The target was a cysteine hydrolase from unclassified Chloroflexota.

Target sequence: MPTSRSGRPSTGPERRGRRRRSSPVQAPDLPPPVPVTLDPKTTALLVLDISDTTAKQQPTLESVPAVKRLIDKARAAGAKVVFALGRAAEQKIYPELEPKPDDPVVRSSADKFFNTDLDRHVQGMTHAIVVGTAANGAVLYTAFAANARGLTVVVAEDGISSRDPFATYLARYQVLGQPGFPNQQNVPLQPKAVTLSRSDLISFGSSGGSAPSSGGFAPQPPA

Starting minibinder sequence: PDTYIILWKDKEKVFIETAEGVFVLSSEYVEDGIPVKVEFILEFGEDTLTFTNRYIDGDILNKASMVFDLDGKLLSSTWSTKPVSEE

The predicted pose of the binder on its target:
């Protein structure tokens, strides 16, 4: 089985000489996560596919404290929390997340809007925070589906996971390339796009893009 | 192989050399009785780089593709969720 890839024999279809760069192509670095402030009345936290079985995956287990932090923040601020699971009926939300009996739960493939009532549960929302697993599955496709519905999405990068850290890296990169509304520079709360943040950089309060630690000014009219 | 990409793996950047301008990383597993297949496809064109994610869980195909120029500018992006039977 001769290999034509050797290219060195003279050759006419030398891959290098005709079609290729002589230097490496470097993927852009991921932008750093940014602080955001979200209005709890119009933001839903979507917690995807963290179950008894997926929490056995070490990267998912390691993300649980960040996910739980966001759940606690959302509940304290009065923001809506929605859980999602896969299609297997026996799946249960991982108990350490402390789901409540009346929390909404949807079950679907990766895109949690696909053939579910999730549209109903996010009715009236302008923003969604998406966490869970897999980063390259439920997280990516649910974020895109939310963007397509006009929601501005925040992904907390310490609250997402997959079986393969490389897949998680690729998903963090790919989520910023939302069709129609890309945000490759990670501008905080770019409308109808995705912002990469972290659980400790997400706060609830009056909206306004990034949540500047130095600029703490929020001109709120009195009630 | 005459094209590389720097990727993060195990907390370090990794150069990946490609043959024929295509690199495929795939895995298969079963999640709660549902077969899952994942494919990441990197395609190096003359002036472009294409990332494609295919995530198949059971009979549902989720697919997302992004095309970049060699400076990293996004040229196009698509995504879909549909039954595998419709591909």
């Amino acid at each position: 089985m001769p290999t034509s890839r050797s290219g060195r024999p003279s050759t006419g279809p030398e891959r290098r000489g005709r079609r290729r760069r002589s230097s490496p192509v470097q993927a852009p670095d991921l932008p750093p996560p940014v602080p955001v402030t979200l209005d709890p009345k119009t933001t839903a936290l979507l917690v995807l596919d963290i179950s008894d079985t997926t929490a056995k995956q070490q990267p998912t287990l390691e993300s649980v404290p960040a996910v739980k932090r966001l759940i606690d923040k959302a509940r304290a601020a009065g923001a809506k929390v929605v859980f999602a699971l896969g299609r297997a009926a026996e799946q249960k939300i991982y108990p350490e997340l402390e789901p409540k009996p009346d929390d909404p739960v949807v079950r679907s493939s990766a895109d949690k809007f696909f053939n579910t009532d999730l549209d109903r549960h996010v009715q009236g929302m302008t923003h969604a925070i998406v966490v869970g697993t897999a980063a390259n599955g439920a997280v990516l496709y649910t974020a895109f589906a939310a963007n397509a519905r006009g929601l501005t999405v925040v992904v907390a990068e310490d609250g997402i996971s997959s079986r393969d850290p490389f897949a998680t890296y690729l998903a963090r990169y790919q989520v910023l390339g939302q069709p129609g509304f890309p945000n490759q520079q990670n501008v905080p709360l770019q409308p109808k796009a995705v912002t990469l943040s972290r659980s400790d950089l997400i706060s609830f309060g009056s909206s306004g893009g990034s949540a500047p630690s130095s600029g703490g000014f929020a001109p709120q009219p009195p009630a | 192989p005459d094209t590389y990409i720097i990727l993060w793996k195990d907390k370090e950047k990794v150069f990946i050399e490609t043959a024929e301008g295509v690199f495929v990383l795939s895995s298969e597993y079963v999640e709660d009785g549902i077969p899952v297949k994942v494919e990441f496809i990197l395609e190096f064109g003359e002036d472009t780089l294409t990332f494609t994610n295919r995530y198949i869980d059971g009979d549902i195909l989720n697919k997302a593709s992004m095309v970049f120029d060699l400076d990293g500018k996004l040229l196009s992006s698509t995504w879909s969720t549909k039954p595998v039977s419709e591909e």

All structures and binding outcomes here were predicted by a computer model, not measured.

Trial 1 changed N to F at position 53 of the binder, and predicted binding was greatly reduced. The asparagine, in strand 5, had hydrogen bonded to the target's Y141 and N136 backbone while resting against Y141. Phenylalanine kept only a backbone hydrogen bond to Y141 and leaned toward target L170 and Q174, and binder F40 and W8 lost packing. A large nonpolar ring probably fitted this polar site badly. The starting design remained the baseline.

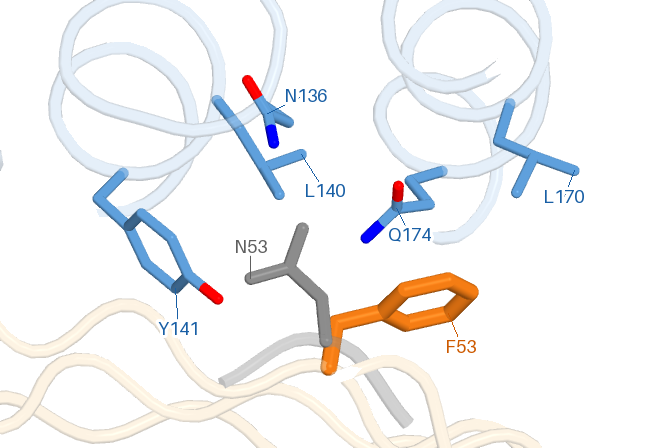
N to F at position 53, with the old side chain gray, the new one orange, and target N136, Y141, L170 and Q174 blue. Throughout, dashed lines are the polar contacts of just the one model drawn; the text goes by what most predictions agree on, which may be fewer bonds.

Trial 2, D to E at position 57, left predicted binding essentially unchanged and was not kept. The longer acid made the same contacts with target R87, S109 and the A110 backbone. Binder N53 lost its hydrogen bond to the target's N136 backbone, suggesting that this bond alone did not explain trial 1.

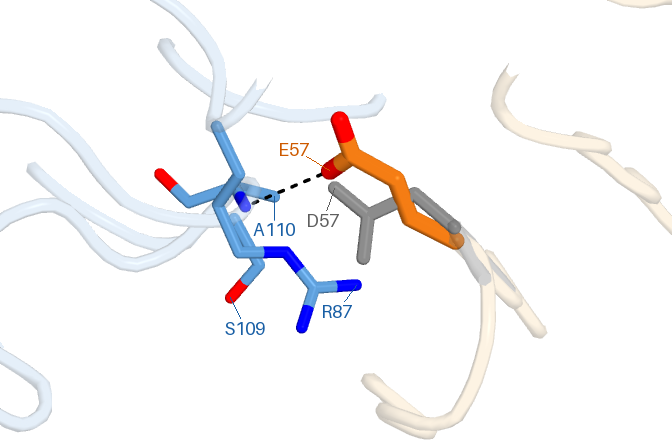
D to E at position 57, with target R87, S109 and A110.

Trial 3 changed F to T at position 40 and performed about like the baseline in silico. The strand 4 ring had lain against target N136, A167 and L170, whereas threonine only grazed N136 and L170. That packing appeared dispensable, but the baseline stood.

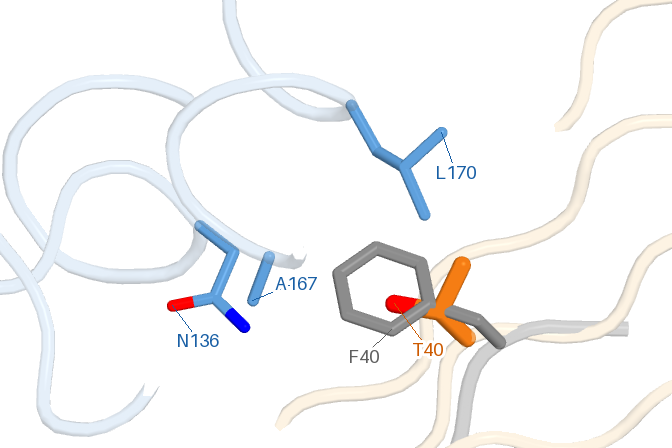
F to T at position 40, beside target N136, A167 and L170.

In trial 4, E to R at position 46 was neither favored nor disfavored by the calculation. The loop glutamate had only brushed target R19, and arginine found no lasting partner. Although the binder shifted on the target, charge here seemed unimportant, and the change was dropped.

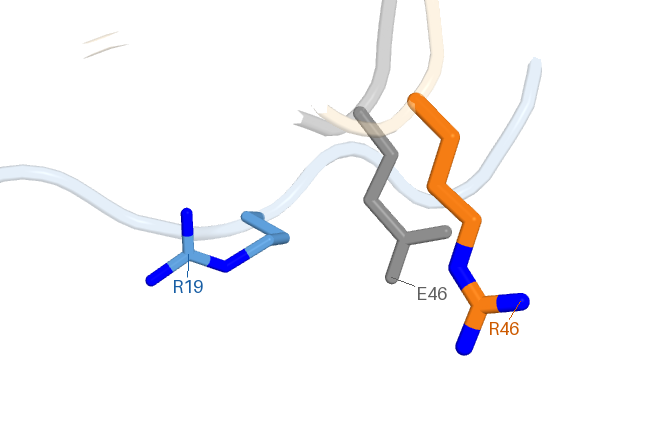
E to R at position 46, with target R19.

Trial 5, T to A at position 78, gave a comparable predicted binder and was set aside. Either residue in strand 7 made only glancing contact with target P179. The binder moved, its W8 leaving target Y169 and its N53 losing the bond to target N136, at no evident cost.

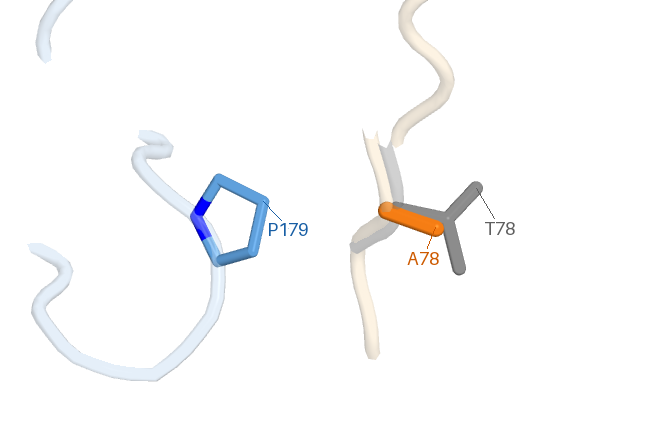
T to A at position 78, near target P179.

Trial 6 changed T to Y at position 81 and gave a far poorer predicted binder. Threonine had hydrogen bonded to target D111 and packed against D111 and F114. Tyrosine kept the packing but lost the bond, plausibly because its hydroxyl sat much farther from the backbone. Other contacts rearranged too, and binder A64 lost its backbone hydrogen bond to target Y141. Threonine stayed.

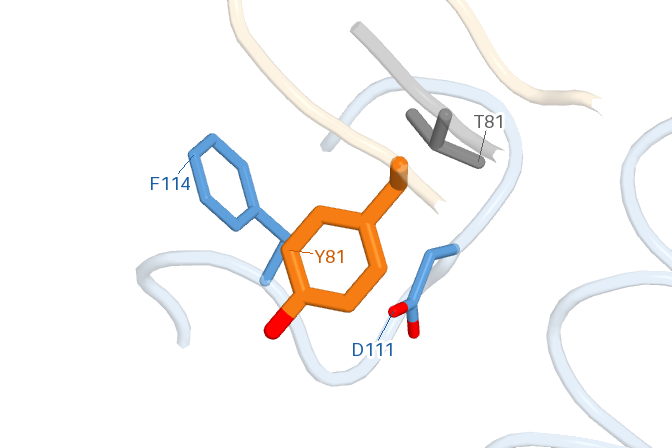
T to Y at position 81, with target D111 and F114.

In trial 7, E to L at position 31 left predicted binding about the same. The strand 3 glutamate had formed a salt bridge with target R163, hydrogen bonded to Q57 and touched T54. Leucine instead rested against target T53 and T54. Either the polar contacts contributed little or the new packing offset their loss. The change was not adopted.

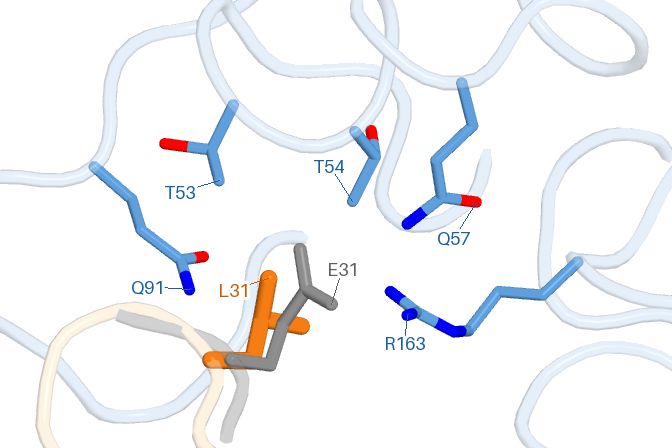
E to L at position 31, among target T53, T54, Q57 and R163.

Trial 8, S to M at position 77, underperformed in silico and was discarded. The strand 7 serine had hydrogen bonded to the target's G177 backbone and sat against P179. Methionine packed against target F144, G177 and P179 but gave up that bond. Added nonpolar contact apparently could not replace a small, well-placed hydroxyl.

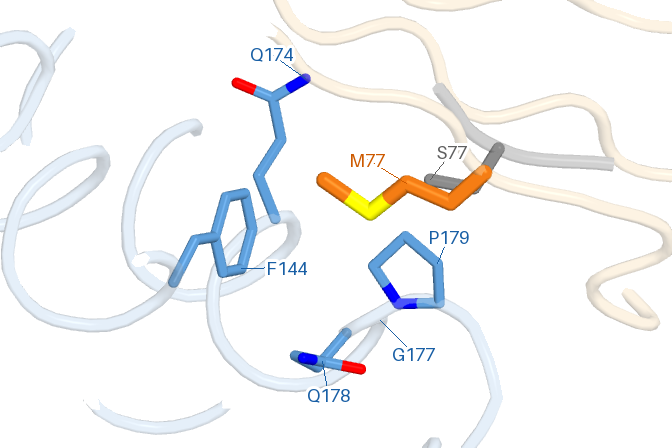
S to M at position 77, with target F144, G177 and P179.

Trial 9 combined E to Q at position 31 with D to A at position 59, and predicted binding was improved. Glutamine traded the salt bridge with target R163 for a hydrogen bond, kept the bond to Q57 and added one to T53. At loop position 59, alanine gave up a salt bridge with target R87 and scarcely reached it. Binder N62 also gained a backbone hydrogen bond to target Y141. This trial could not separate the two changes, and both entered the baseline.

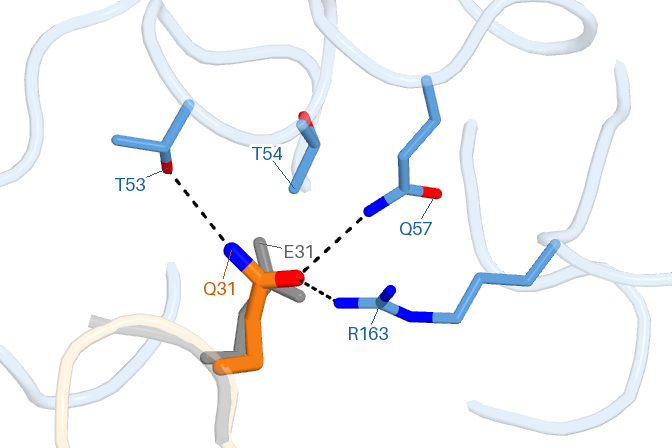
E to Q at position 31, with target T53, T54, Q57 and R163.

Trial 10 changed W to F at position 79 and outperformed the new baseline in silico. Tryptophan in strand 7 had covered target F144, A145 and P179. Phenylalanine kept those contacts and reached A148 as the binder shifted. The smaller ring may have settled more closely into this hydrophobic patch. It was carried forward.

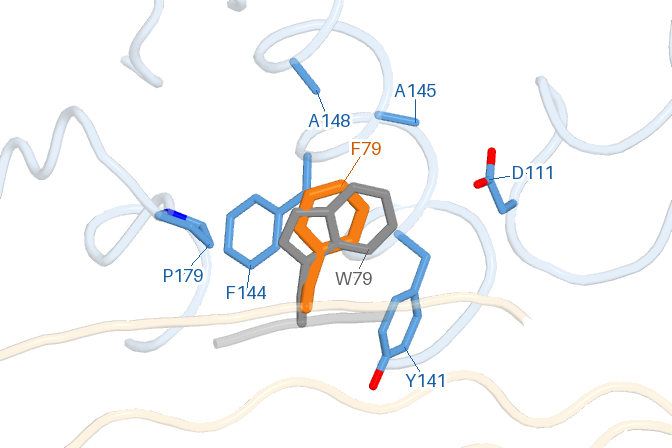
W to F at position 79, with target F144, A145, A148 and P179.

In trial 11, K to Y at position 13 was favored by the calculation and joined the baseline. Both residues lay against target F166 from strand 2, but an aromatic ring probably suited that nonpolar side chain better than a flexible, charged lysine. The binder also repositioned, bringing its L74 against target G177, so the gain may not have been purely local.

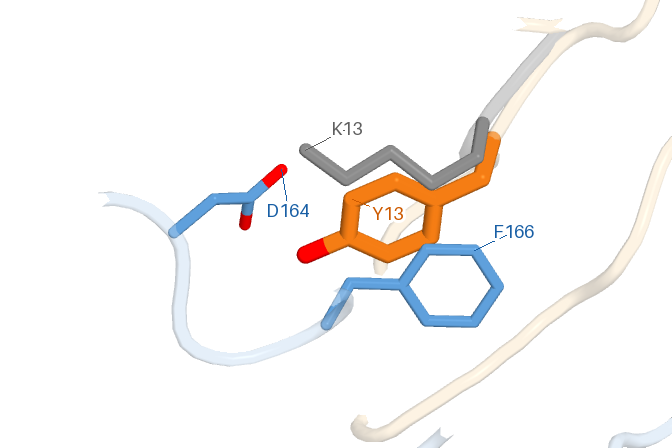
K to Y at position 13, beside target D164 and F166.

Trial 12, F to Y at position 44, left predicted binding level. Although F44 had touched target V25 in the starting design, it had no stable target contact in the current baseline. The added hydroxyl found none either, and phenylalanine was retained.

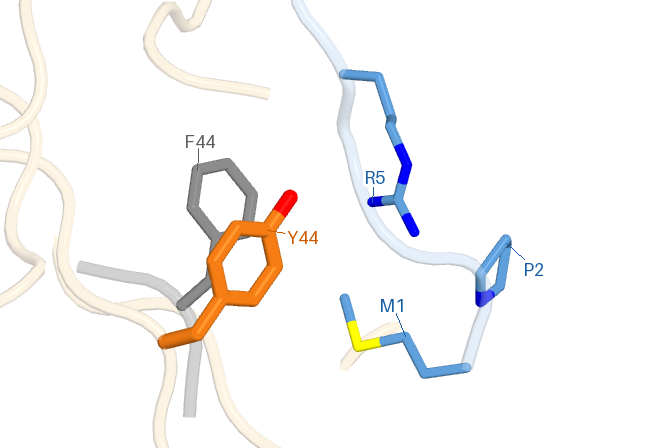
F to Y at position 44, with target M1, P2 and R5.

Trial 13 changed Q to E at position 31 and roughly matched the baseline in silico. Restoring glutamate brought back the salt bridge with target R163 and the packing against T54, while the hydrogen bond to T53 disappeared. This hinted that the gain in trial 9 owed more to alanine at position 59, though the baseline had changed since then. Glutamine stayed.

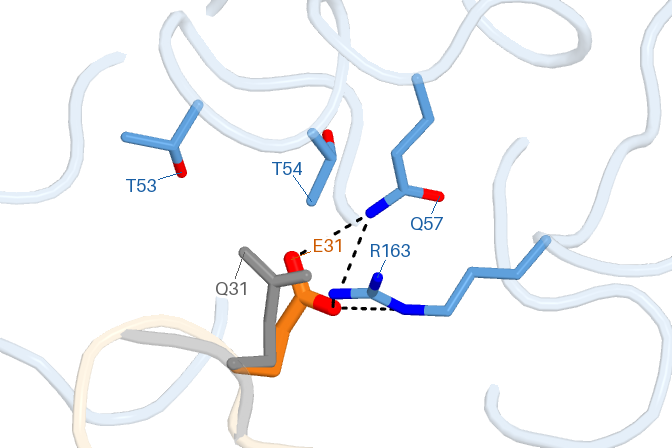
Q to E at position 31, with target T53, T54, Q57 and R163.

In trial 14, Y to R at position 29 gave a similar predicted binder and was not kept. Like the strand 3 tyrosine, arginine lay against target R163, but it brought like charges close together. Binder F44 also picked up contact with target G7. The contacts did not make clear why the expected repulsion was tolerated.

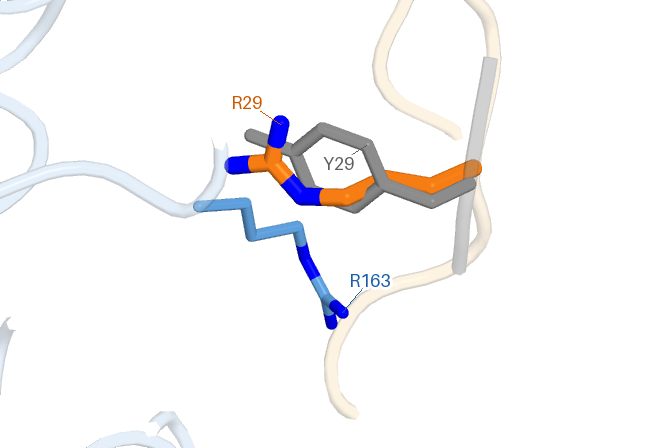
Y to R at position 29, beside target R163.

Trial 15 changed Q to I at position 31, and the calculation showed no real preference. Isoleucine lost the hydrogen bonds to target T53, Q57 and R163 and only skimmed T53, T54, Q57 and Q91. With acidic, amide and aliphatic side chains all tolerated, this position seemed to contribute little. The baseline was retained.

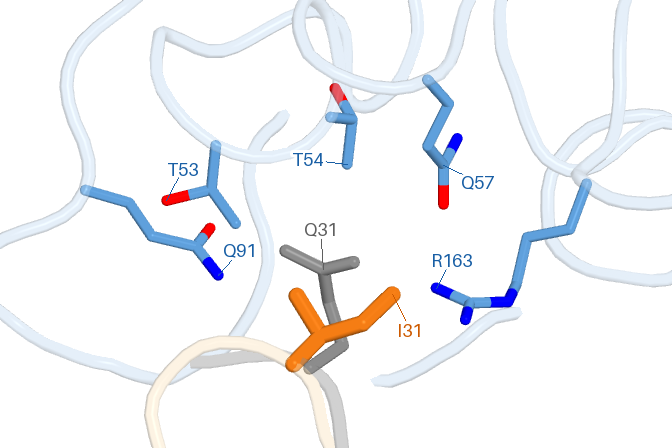
Q to I at position 31, among target T53, T54, Q57, Q91 and R163.

Trial 16, E to Y at position 12, performed on a par with the baseline in silico. The strand 2 glutamate had hardly reached target P24, whereas tyrosine packed against it. Aromatic rings often pair well with proline, but this contact with a target loop brought no evident benefit, and the change was dropped.

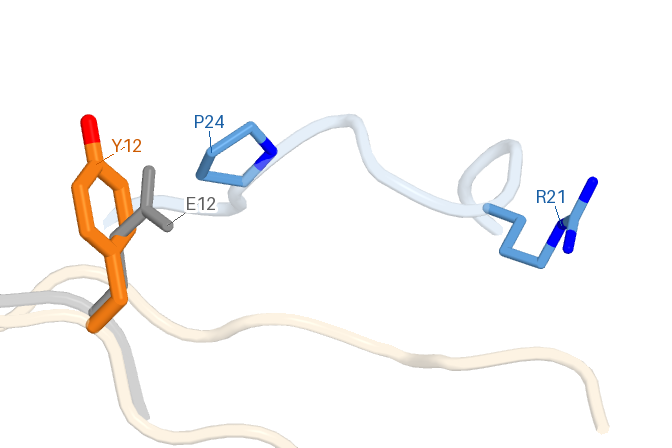
E to Y at position 12, with target R21 and P24.

In trial 17, G to S at position 45 left predicted binding effectively unchanged. Neither residue in this binder loop made a persistent target contact, which probably explained the result. Glycine stayed.

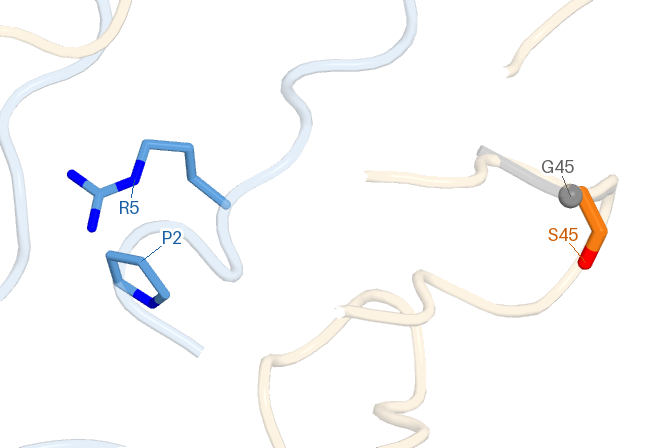
G to S at position 45, with target P2 and R5.

The best design was the baseline set in trial 11, a far better predicted binder than the start, with a confidently modelled interface. It carried K to Y at position 13, E to Q at position 31, D to A at position 59 and W to F at position 79.

Final sequence: PDTYIILWKDKEYVFIETAEGVFVLSSEYVQDGIPVKVEFILEFGEDTLTFTNRYIDGAILNKASMVFDLDGKLLSSTFSTKPVSEE

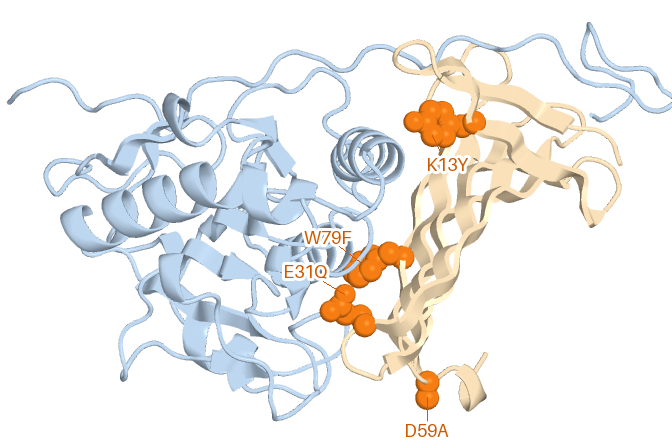
The final complex, with the target pale blue, the binder pale orange and the side chains that differ from the start as orange spheres.

Against this target, the predictions favored compact hydrogen-bonding side chains at three binder positions: N53 beside target N136 and Y141, S77 at the target's G177 backbone, and T81 at target D111. The one bulky replacement tried at each reduced predicted binding, greatly so at positions 53 and 81. At nonpolar patches they favored suitably sized rings, with phenylalanine over tryptophan at position 79 against target F144, A145, A148 and P179, and tyrosine over lysine at position 13 against target F166. The final model also paired the backbone of binder strand 1 with target V25 and A27 and laid strand 6 along target Y141, Y173 and Q174, but no trial changed those strands.

The predictions showed little preference among the residues tried at binder positions 12, 29, 31, 40, 44, 45, 46, 57 and 78, and salt bridges to target R87 and R163 appeared unnecessary. Overall, they favored fitting aromatic side chains to the hydrophobic patches while avoiding added bulk at positions 53, 77 and 81.